Researcher: The target is a bacterial nucleotidyltransferase domain-containing protein: MDDTYIYSLAEEIKRKFNPEKIILFGSYAYGTPGEDSDIDLLVIMDTDLSVKEQAFLIRRELNSSIPIDILVKTPGEIEERFKLGDFFIKKIIEKGIVL

The starting antibody Fv is: VH: DVQLQESGPSLVKPSQTLSLTCSVTGDSVDARLWSWIRKFPGNRLEYMGYVFALGRTGYNPSLKSRISITRDTSKNQYYLDLNSVTTEDTATYYCANGLLDYWGQGTLVTVSA VL: DIVLTQSPATLSVTPGNSVSLSCRASQSLFSHLHWYQQKSHESPRLLIKFADDLESGIPSRFSGSGSGTDFTLSINSVETEDFGMYFCQQSYSSPFTFGGGTKLEIK

Backbone model:
Amino acid sequence: MDDTYIYSLAEEIKRKFNPEKIILFGSYAYGTPGEDSDIDLLVIMDTDLSVKEQAFLIRRELNSSIPIDILVKTPGEIEERFKLGDFFIKKIIEKGIVL
Amino acid sequence: DVQLQESGPSLVKPSQTLSLTCSVTGDSVDARLWSWIRKFPGNRLEYMGYVFALGRTGYNPSLKSRISITRDTSKNQYYLDLNSVTTEDTATYYCANGLLDYWGQGTLVTVSA
Amino acid sequence: DIVLTQSPATLSVTPGNSVSLSCRASQSLFSHLHWYQQKSHESPRLLIKFADDLESGIPSRFSGSGSGTDFTLSINSVETEDFGMYFCQQSYSSPFTFGGGTKLEIK
């Protein structure tokens, strides 16, 4: 487990993109990561781009030897999905590690 | 603004446990990553370890399981325990945030009979 | 552990001249390399984050460059307050490690 590396990646994202919040989820947060496991990050931020385009931009700016999966959601999207009972979003919010 | 301040004894006898406290203001110790570093005579810096979210810890293998880092979220403090010290553990001890942006002022601990 | 080798160990310079300090890593860090200054009786002070990103409040005569395994801290027109120890530190792999330091002293 390389908590320091994950923390360092999150700080790079914060510096370059100034998100509202970054949450680690998936196997690195609450599972047992394998050799091919991705680092899964939820980046909550406002953006003028589509969330898919914003995620691509963030991923492009990072150089990492460990595969990284970036998911961008706006604060409004998070509130909406949480109210609707989206179990994927609820798990991340409730069990994820805020960075 | 994050502020960190080390406290604890300045003199410890060999074979005892060195125990230090870092008091944090401006951020919470139950989030992020919080570190201990030491500087030996001769200007060598050694990263000792951290406490992270959910109480996860990581320690420098060089400390051979002599080290324990814990936290108390109600006091917003985290702690270093280093067991079975020798004179080679004489150093200035620093606490610092995760990427070592903010450091405490440091506290000199001398291990001497 | 990732070994960081700093050179030279000591660098004597006349104020007004420029210097470069080297840090080499035993494996690629990508850009996860940081530079600190430590003067006598002070805590380390962050100068450069992520190889080349100058920290807020640090004079523009300081700059960083490099990636992978070879990194450089440059000080243009050294001033008397710049004398002291300089350390590189990597945040790529646990545990974090530091270079052995370069002492910058007046010639």

How does it sit?

Modeller: Every pose and binding outcome here is predicted, not measured. HC and LC mark the antibody's heavy and light chains, each numbered sequentially. The Fv straddles the target's first helix. HC Y50 and R56 engage target D3, HC F52, A53 and L54 cover target I97, and HC L33 and L99 meet target Y7. LC H32 and S91 hydrogen-bond to target S8, while LC F50 lies against target E12 and R15.

Researcher: Would the first round, LC Y92M with LC F96M, mature affinity?

Modeller: Yes, predicted affinity rises, making this the working design. The CDR-L3 methionines preserve packing against target Y5 and T4, respectively, although the tyrosine's hydrogen bond to target S65 goes. LC K49 and E55 now reach target R15, the latter through a salt bridge, so flexible side chains may let the interface resettle.

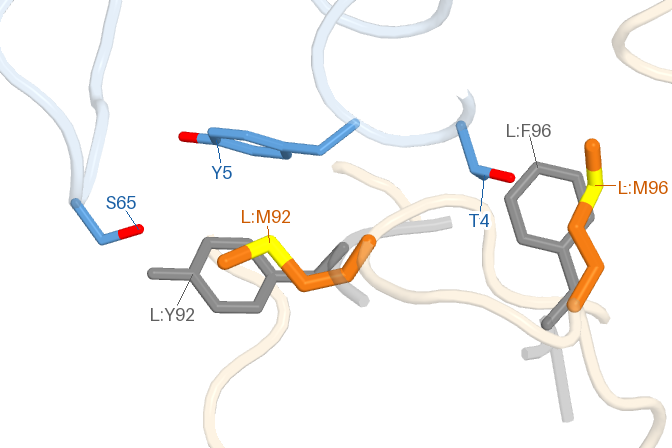
LC Y92M and F96M beside target T4, Y5 and S65, with old side chains gray, new ones orange and target residues blue. These views use one predicted model apiece and draw its polar contacts as dashes; a bond that most other predictions lack is treated as absent in the text.

Researcher: With HC Y50Q and LC F50D, is binding stronger or weaker?

Modeller: Much weaker in the prediction, with no reliable pose. The tyrosine hydrogen-bonds to target D3, and the phenylalanine covers target E11, E12 and R15. Losing either ring could hurt, and aspartate would face like charges on the glutamates.

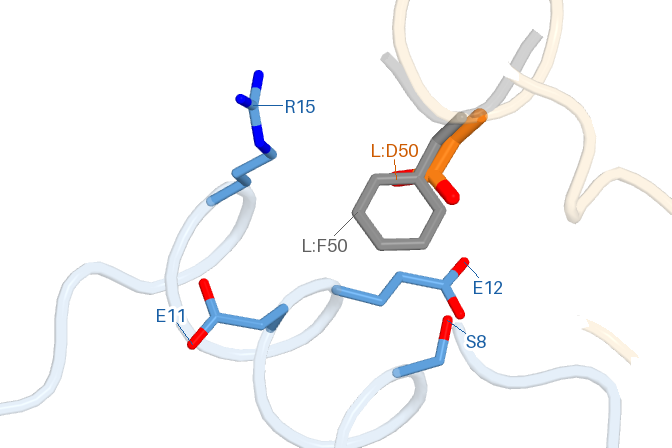
LC F50D, overlaid on the earlier pose, near target E11, E12 and R15.

Researcher: Is LC F50S with LC S91L an improvement over the working design?

Modeller: No, a predicted step backward. Serine gives up the ring's helix contacts. Leucine touches target S8 but cannot hydrogen-bond through its side chain, and LC H32 also loses hold of that serine, perhaps through crowding.

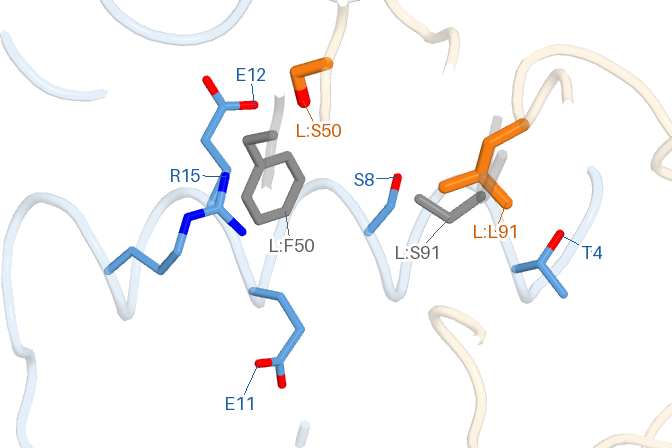
LC F50S and S91L with target S8, E11, E12 and R15.

Researcher: Do HC Y50N and HC L54V make a weaker binder?

Modeller: Yes, far weaker as modelled, without a dependable placement. Both shorten CDR-H2 side chains: asparagine may fall short of target D3, and valine of target I97.

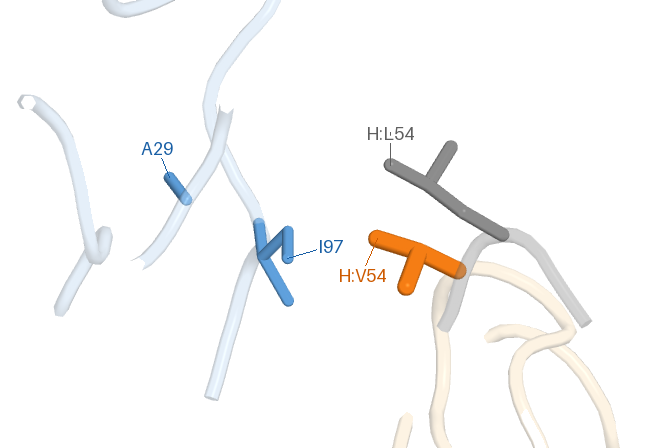
HC L54V, overlaid on the earlier pose, near target A29 and I97.

Researcher: How would you describe the impact of LC F30Y and LC S94P?

Modeller: Most likely negligible for predicted binding, so neither is kept. Tyrosine retains contact with target N63 but not S64. Proline rests against target D2, sacrificing serine's hydrogen bonds to target D2 and T4. New packing by HC L33 and Y50 may compensate.

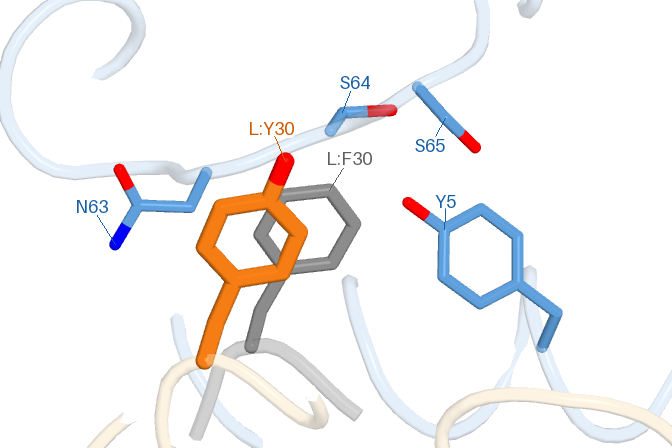
LC F30Y beside target N63 and S64.

Researcher: Would HC R56S with HC G98F count as affinity maturation?

Modeller: No, computed affinity erodes sharply, and the pose becomes uncertain. Serine cannot replace arginine's salt bridge to target D3 and probably misses the backbone of target Y28. Phenylalanine also adds bulk where the CDR-H3 glycine just grazes target Y7.

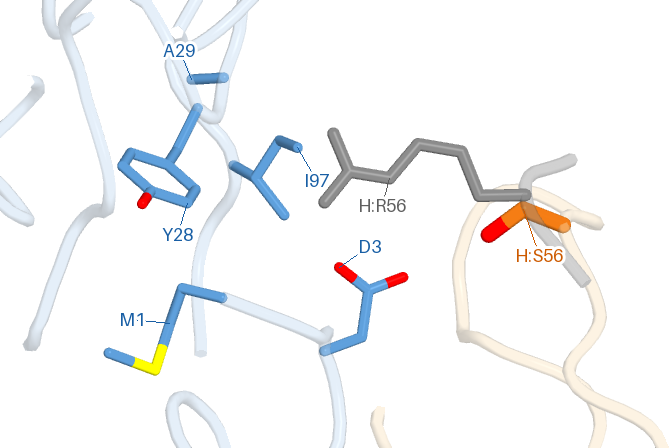
HC R56S with target M1, D3 and Y28.

Researcher: Stronger or weaker with HC Y50F and LC S91G?

Modeller: Far weaker by prediction, with no settled pose. Each substitution removes a hydroxyl, the tyrosine's bonded to target D3 and the serine's to target S8. That suggests these polar contacts matter, without separating their contributions.

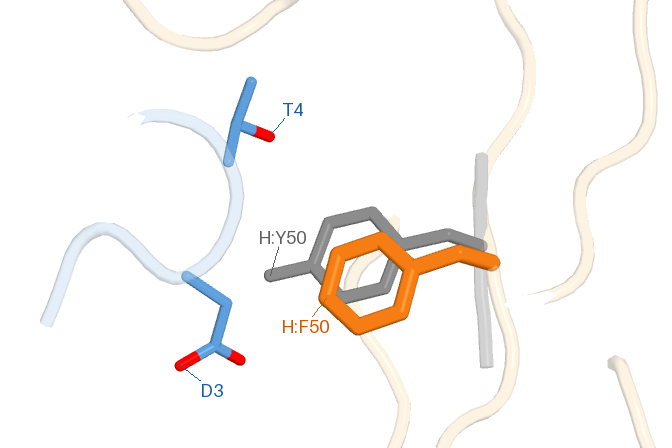
HC Y50F, overlaid on the earlier pose, near target D3 and T4.

Researcher: Does HC Y50R with LC S93F improve on the working design?

Modeller: No, it is a large predicted setback, with no convincing complex. Arginine's charge complements target D3, but its shape may not reproduce tyrosine's fit. Phenylalanine could also crowd target D2 and T4, which the serine only brushes.

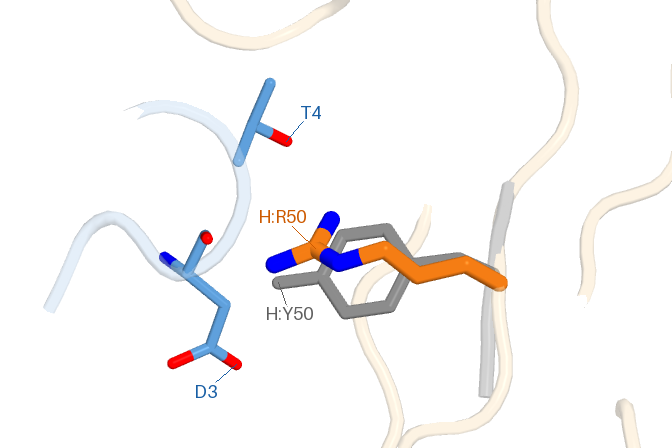
HC Y50R, overlaid on the earlier pose, beside target D3 and T4.

Researcher: Do HC A53V and HC L99I weaken binding?

Modeller: No, expected binding is about unchanged, and the working design stays. Valine maintains contact with target I97, while isoleucine keeps target Y7 and S8 but loses E11. These modest hydrophobic changes seem tolerated.

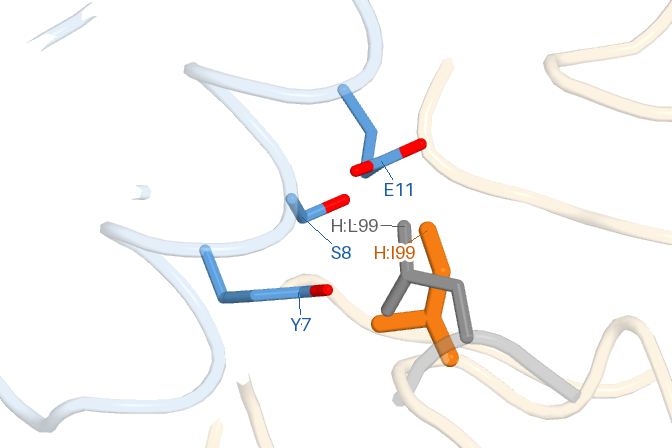
HC L99I with target Y7, S8 and E11.

Researcher: What is the impact of HC L33V with LC F50L?

Modeller: Most likely very negative, as the prediction yields no trustworthy pose. Valine has less reach toward target Y7, and leucine lacks the flat face that covers target E11, E12 and R15. Staying hydrophobic is apparently insufficient.

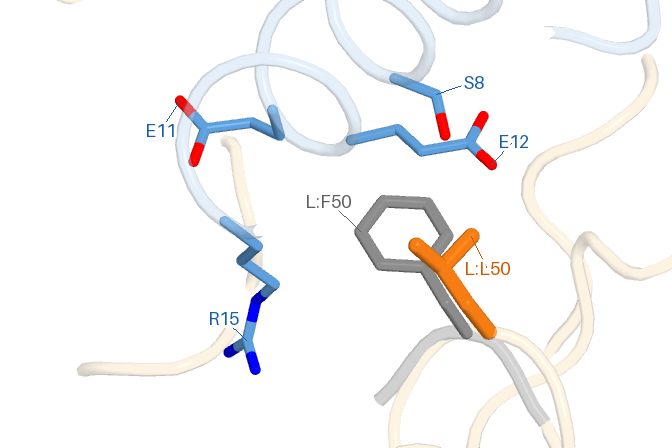
LC F50L, overlaid on the earlier pose, near target E11, E12 and R15.

Researcher: Would LC D53E with LC E55T mature affinity?

Modeller: No, modelled affinity falls. Both original CDR-L2 acids form salt bridges with target R15. LC E53 preserves its bridge and adds packing, but threonine makes no lasting contact, so the missing charge is the likelier cause.

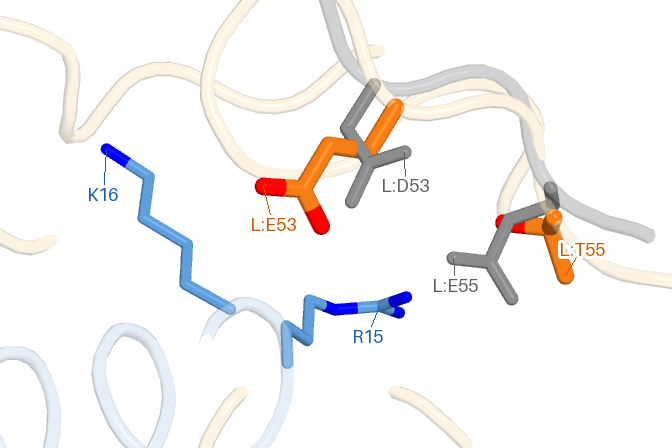
LC D53E and E55T beside target R15 and K16.

Researcher: Is binding stronger or weaker with HC Y50H, HC A53V and LC S94R?

Modeller: Weaker, as computed. Histidine loses the hydrogen bond to target D3, and arginine loses serine's bonds to target D2 and T4. Valine keeps its contact with target I97, which points toward the polar losses.

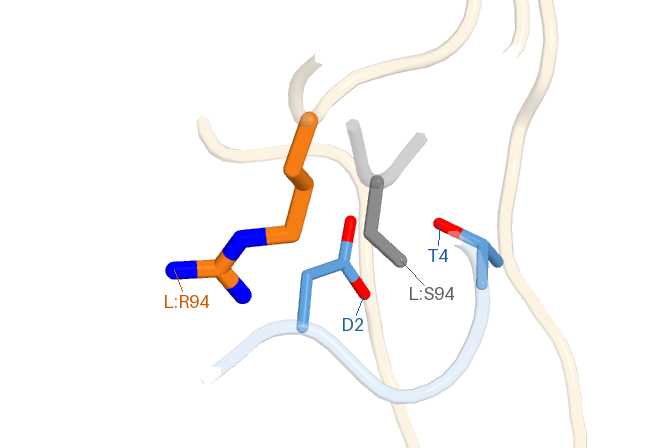
LC S94R with target D2 and T4.

Researcher: Is HC F52K with HC L99Q an improvement?

Modeller: No, predicted binding drops steeply, and no clear pose emerges. The phenylalanine spans target D3, Y7, I97 and L99, while the leucine lies along target Y7, S8 and E11. Polar replacements probably suit that packing poorly.

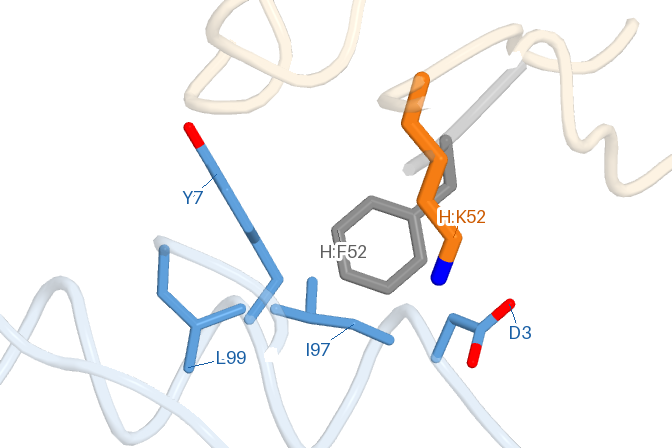
HC F52K, overlaid on the earlier pose, among target D3, Y7, I97 and L99.

Researcher: Do HC L33I, HC G98S and LC F30L make a weaker binder?

Modeller: Yes, weaker in the model. Isoleucine adds contact with target D3, serine settles against target Y7, and leucine retains target N63 and S64. LC S94 loses its hydrogen bond to target T4, but contacts mostly grow and do not clearly explain the decline.

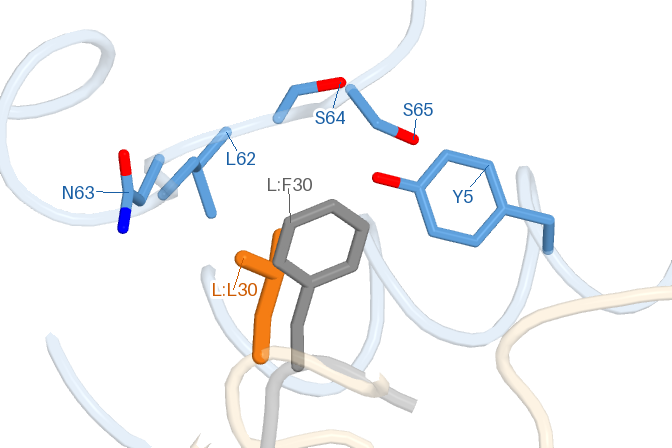
LC F30L near target N63 and S64.

Researcher: How do HC R32P, HC L54G and LC S31T affect binding?

Modeller: Positively, the prediction suggests, and this becomes the working design. Proline in CDR-H1 keeps contact with target Y7, adds target L99 and removes a positive charge near target K14. Threonine hydrogen-bonds to target E12, which serine hardly reaches. These gains may outweigh glycine's lost contact with target I97.

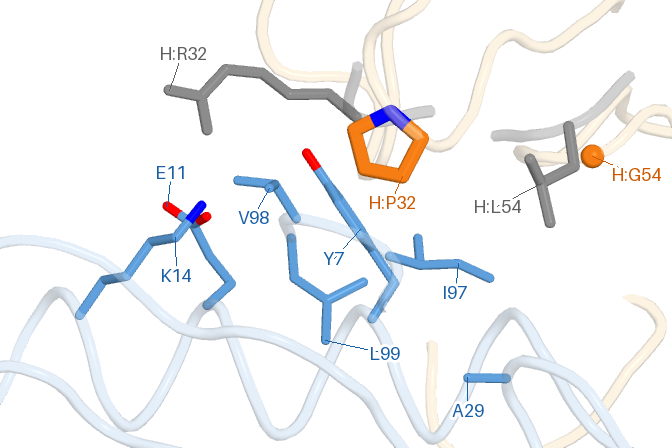
HC R32P and L54G with target Y7, K14, I97 and L99.

Researcher: Would HC D101N with LC T31S be affinity-maturing?

Modeller: No, expected affinity erodes. Asparagine removes a negative charge near target E11 but only skims target R15. Serine hydrogen-bonds to target N63 instead of E12, possibly a poorer exchange.

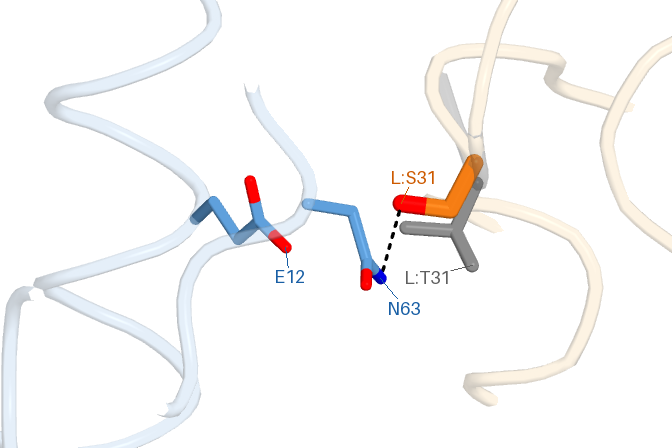
LC T31S with target E12 and N63.

Researcher: Stronger or weaker with HC A31R and LC F30G?

Modeller: Stronger, as predicted, so both enter the working design. The contacts do not explain it: arginine replaces an uninvolved alanine and brings like charge near target K14, while glycine gives up packing against target N63 and S64.

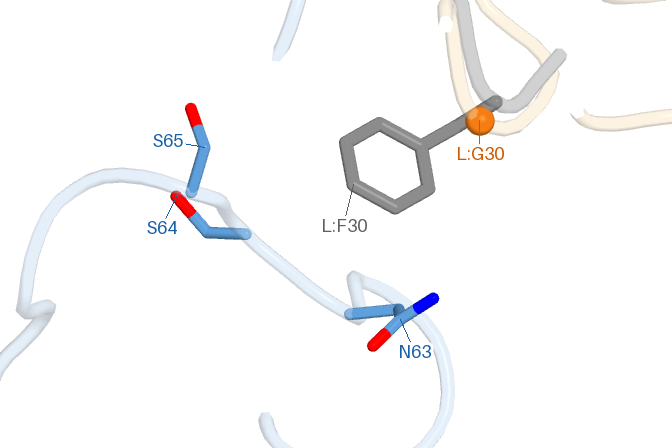
LC F30G beside target N63, S64 and S65.

Researcher: Is HC R56Y with LC S91Y an improvement?

Modeller: No, a large step backward in computed binding. HC Y56 loses arginine's salt bridge to target D3 and its bond to the target Y28 backbone. LC Y91 touches target S8 without hydrogen-bonding, and LC E55 loses its bridge to target R15. Rings seem poor substitutes for these polar contacts.

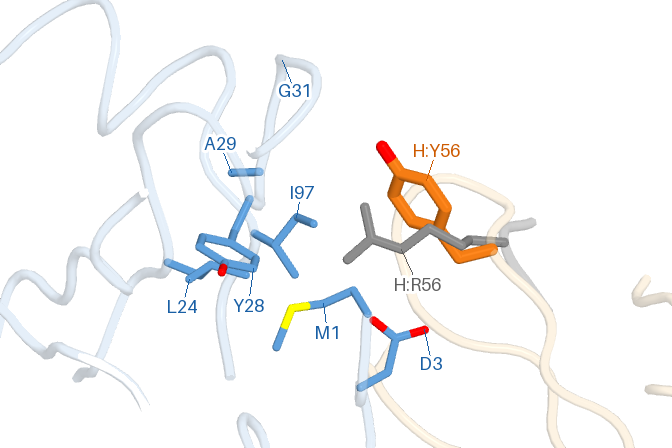
HC R56Y near target D3, Y28, A29 and G31.

Researcher: Which design comes out best overall?

Modeller: The one carrying HC A31R, R32P and L54G with LC F30G, S31T, Y92M and F96M. It has a confidently modelled interface and is predicted to bind far better than the start.

Its sequence is: VH: DVQLQESGPSLVKPSQTLSLTCSVTGDSVDRPLWSWIRKFPGNRLEYMGYVFAGGRTGYNPSLKSRISITRDTSKNQYYLDLNSVTTEDTATYYCANGLLDYWGQGTLVTVSA VL: DIVLTQSPATLSVTPGNSVSLSCRASQSLGTHLHWYQQKSHESPRLLIKFADDLESGIPSRFSGSGSGTDFTLSINSVETEDFGMYFCQQSMSSPMTFGGGTKLEIK

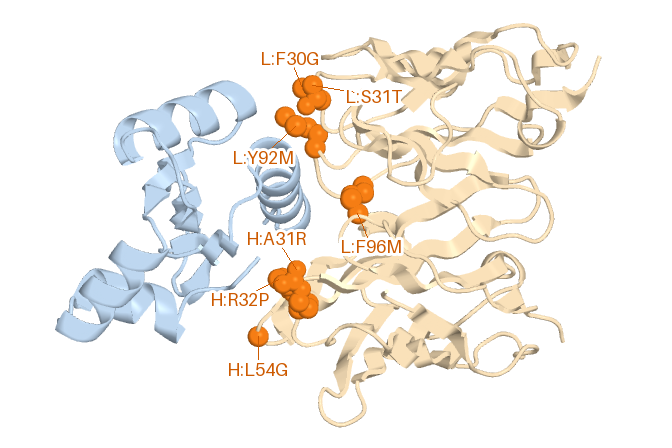
The whole final complex, with the target pale blue, the binder pale orange and side chains that differ from the start as orange spheres.

Researcher: What does this target want from a binder?

Modeller: Substitutions come in groups, so individual preferences are inferred. The predictions favor well-placed polar partners along the first helix: HC Y50 and R56 for target D3, LC S91 and H32 for target S8, LC T31 for target E12, and acids at LC 53 and 55 for target R15. Around those, they favor rings at HC 52 and LC 50, leucine at HC 33, leucine or isoleucine at HC 99, and proline at HC 32.

Methionines suit LC 92 and 96, and glycine is accommodated at HC 54 and LC 30, so extra contact is not always useful. The predictions argue against replacing HC Y50, HC R56 or LC F50, and against enlarging or removing the LC S91 side chain: every variant that does so fares worse.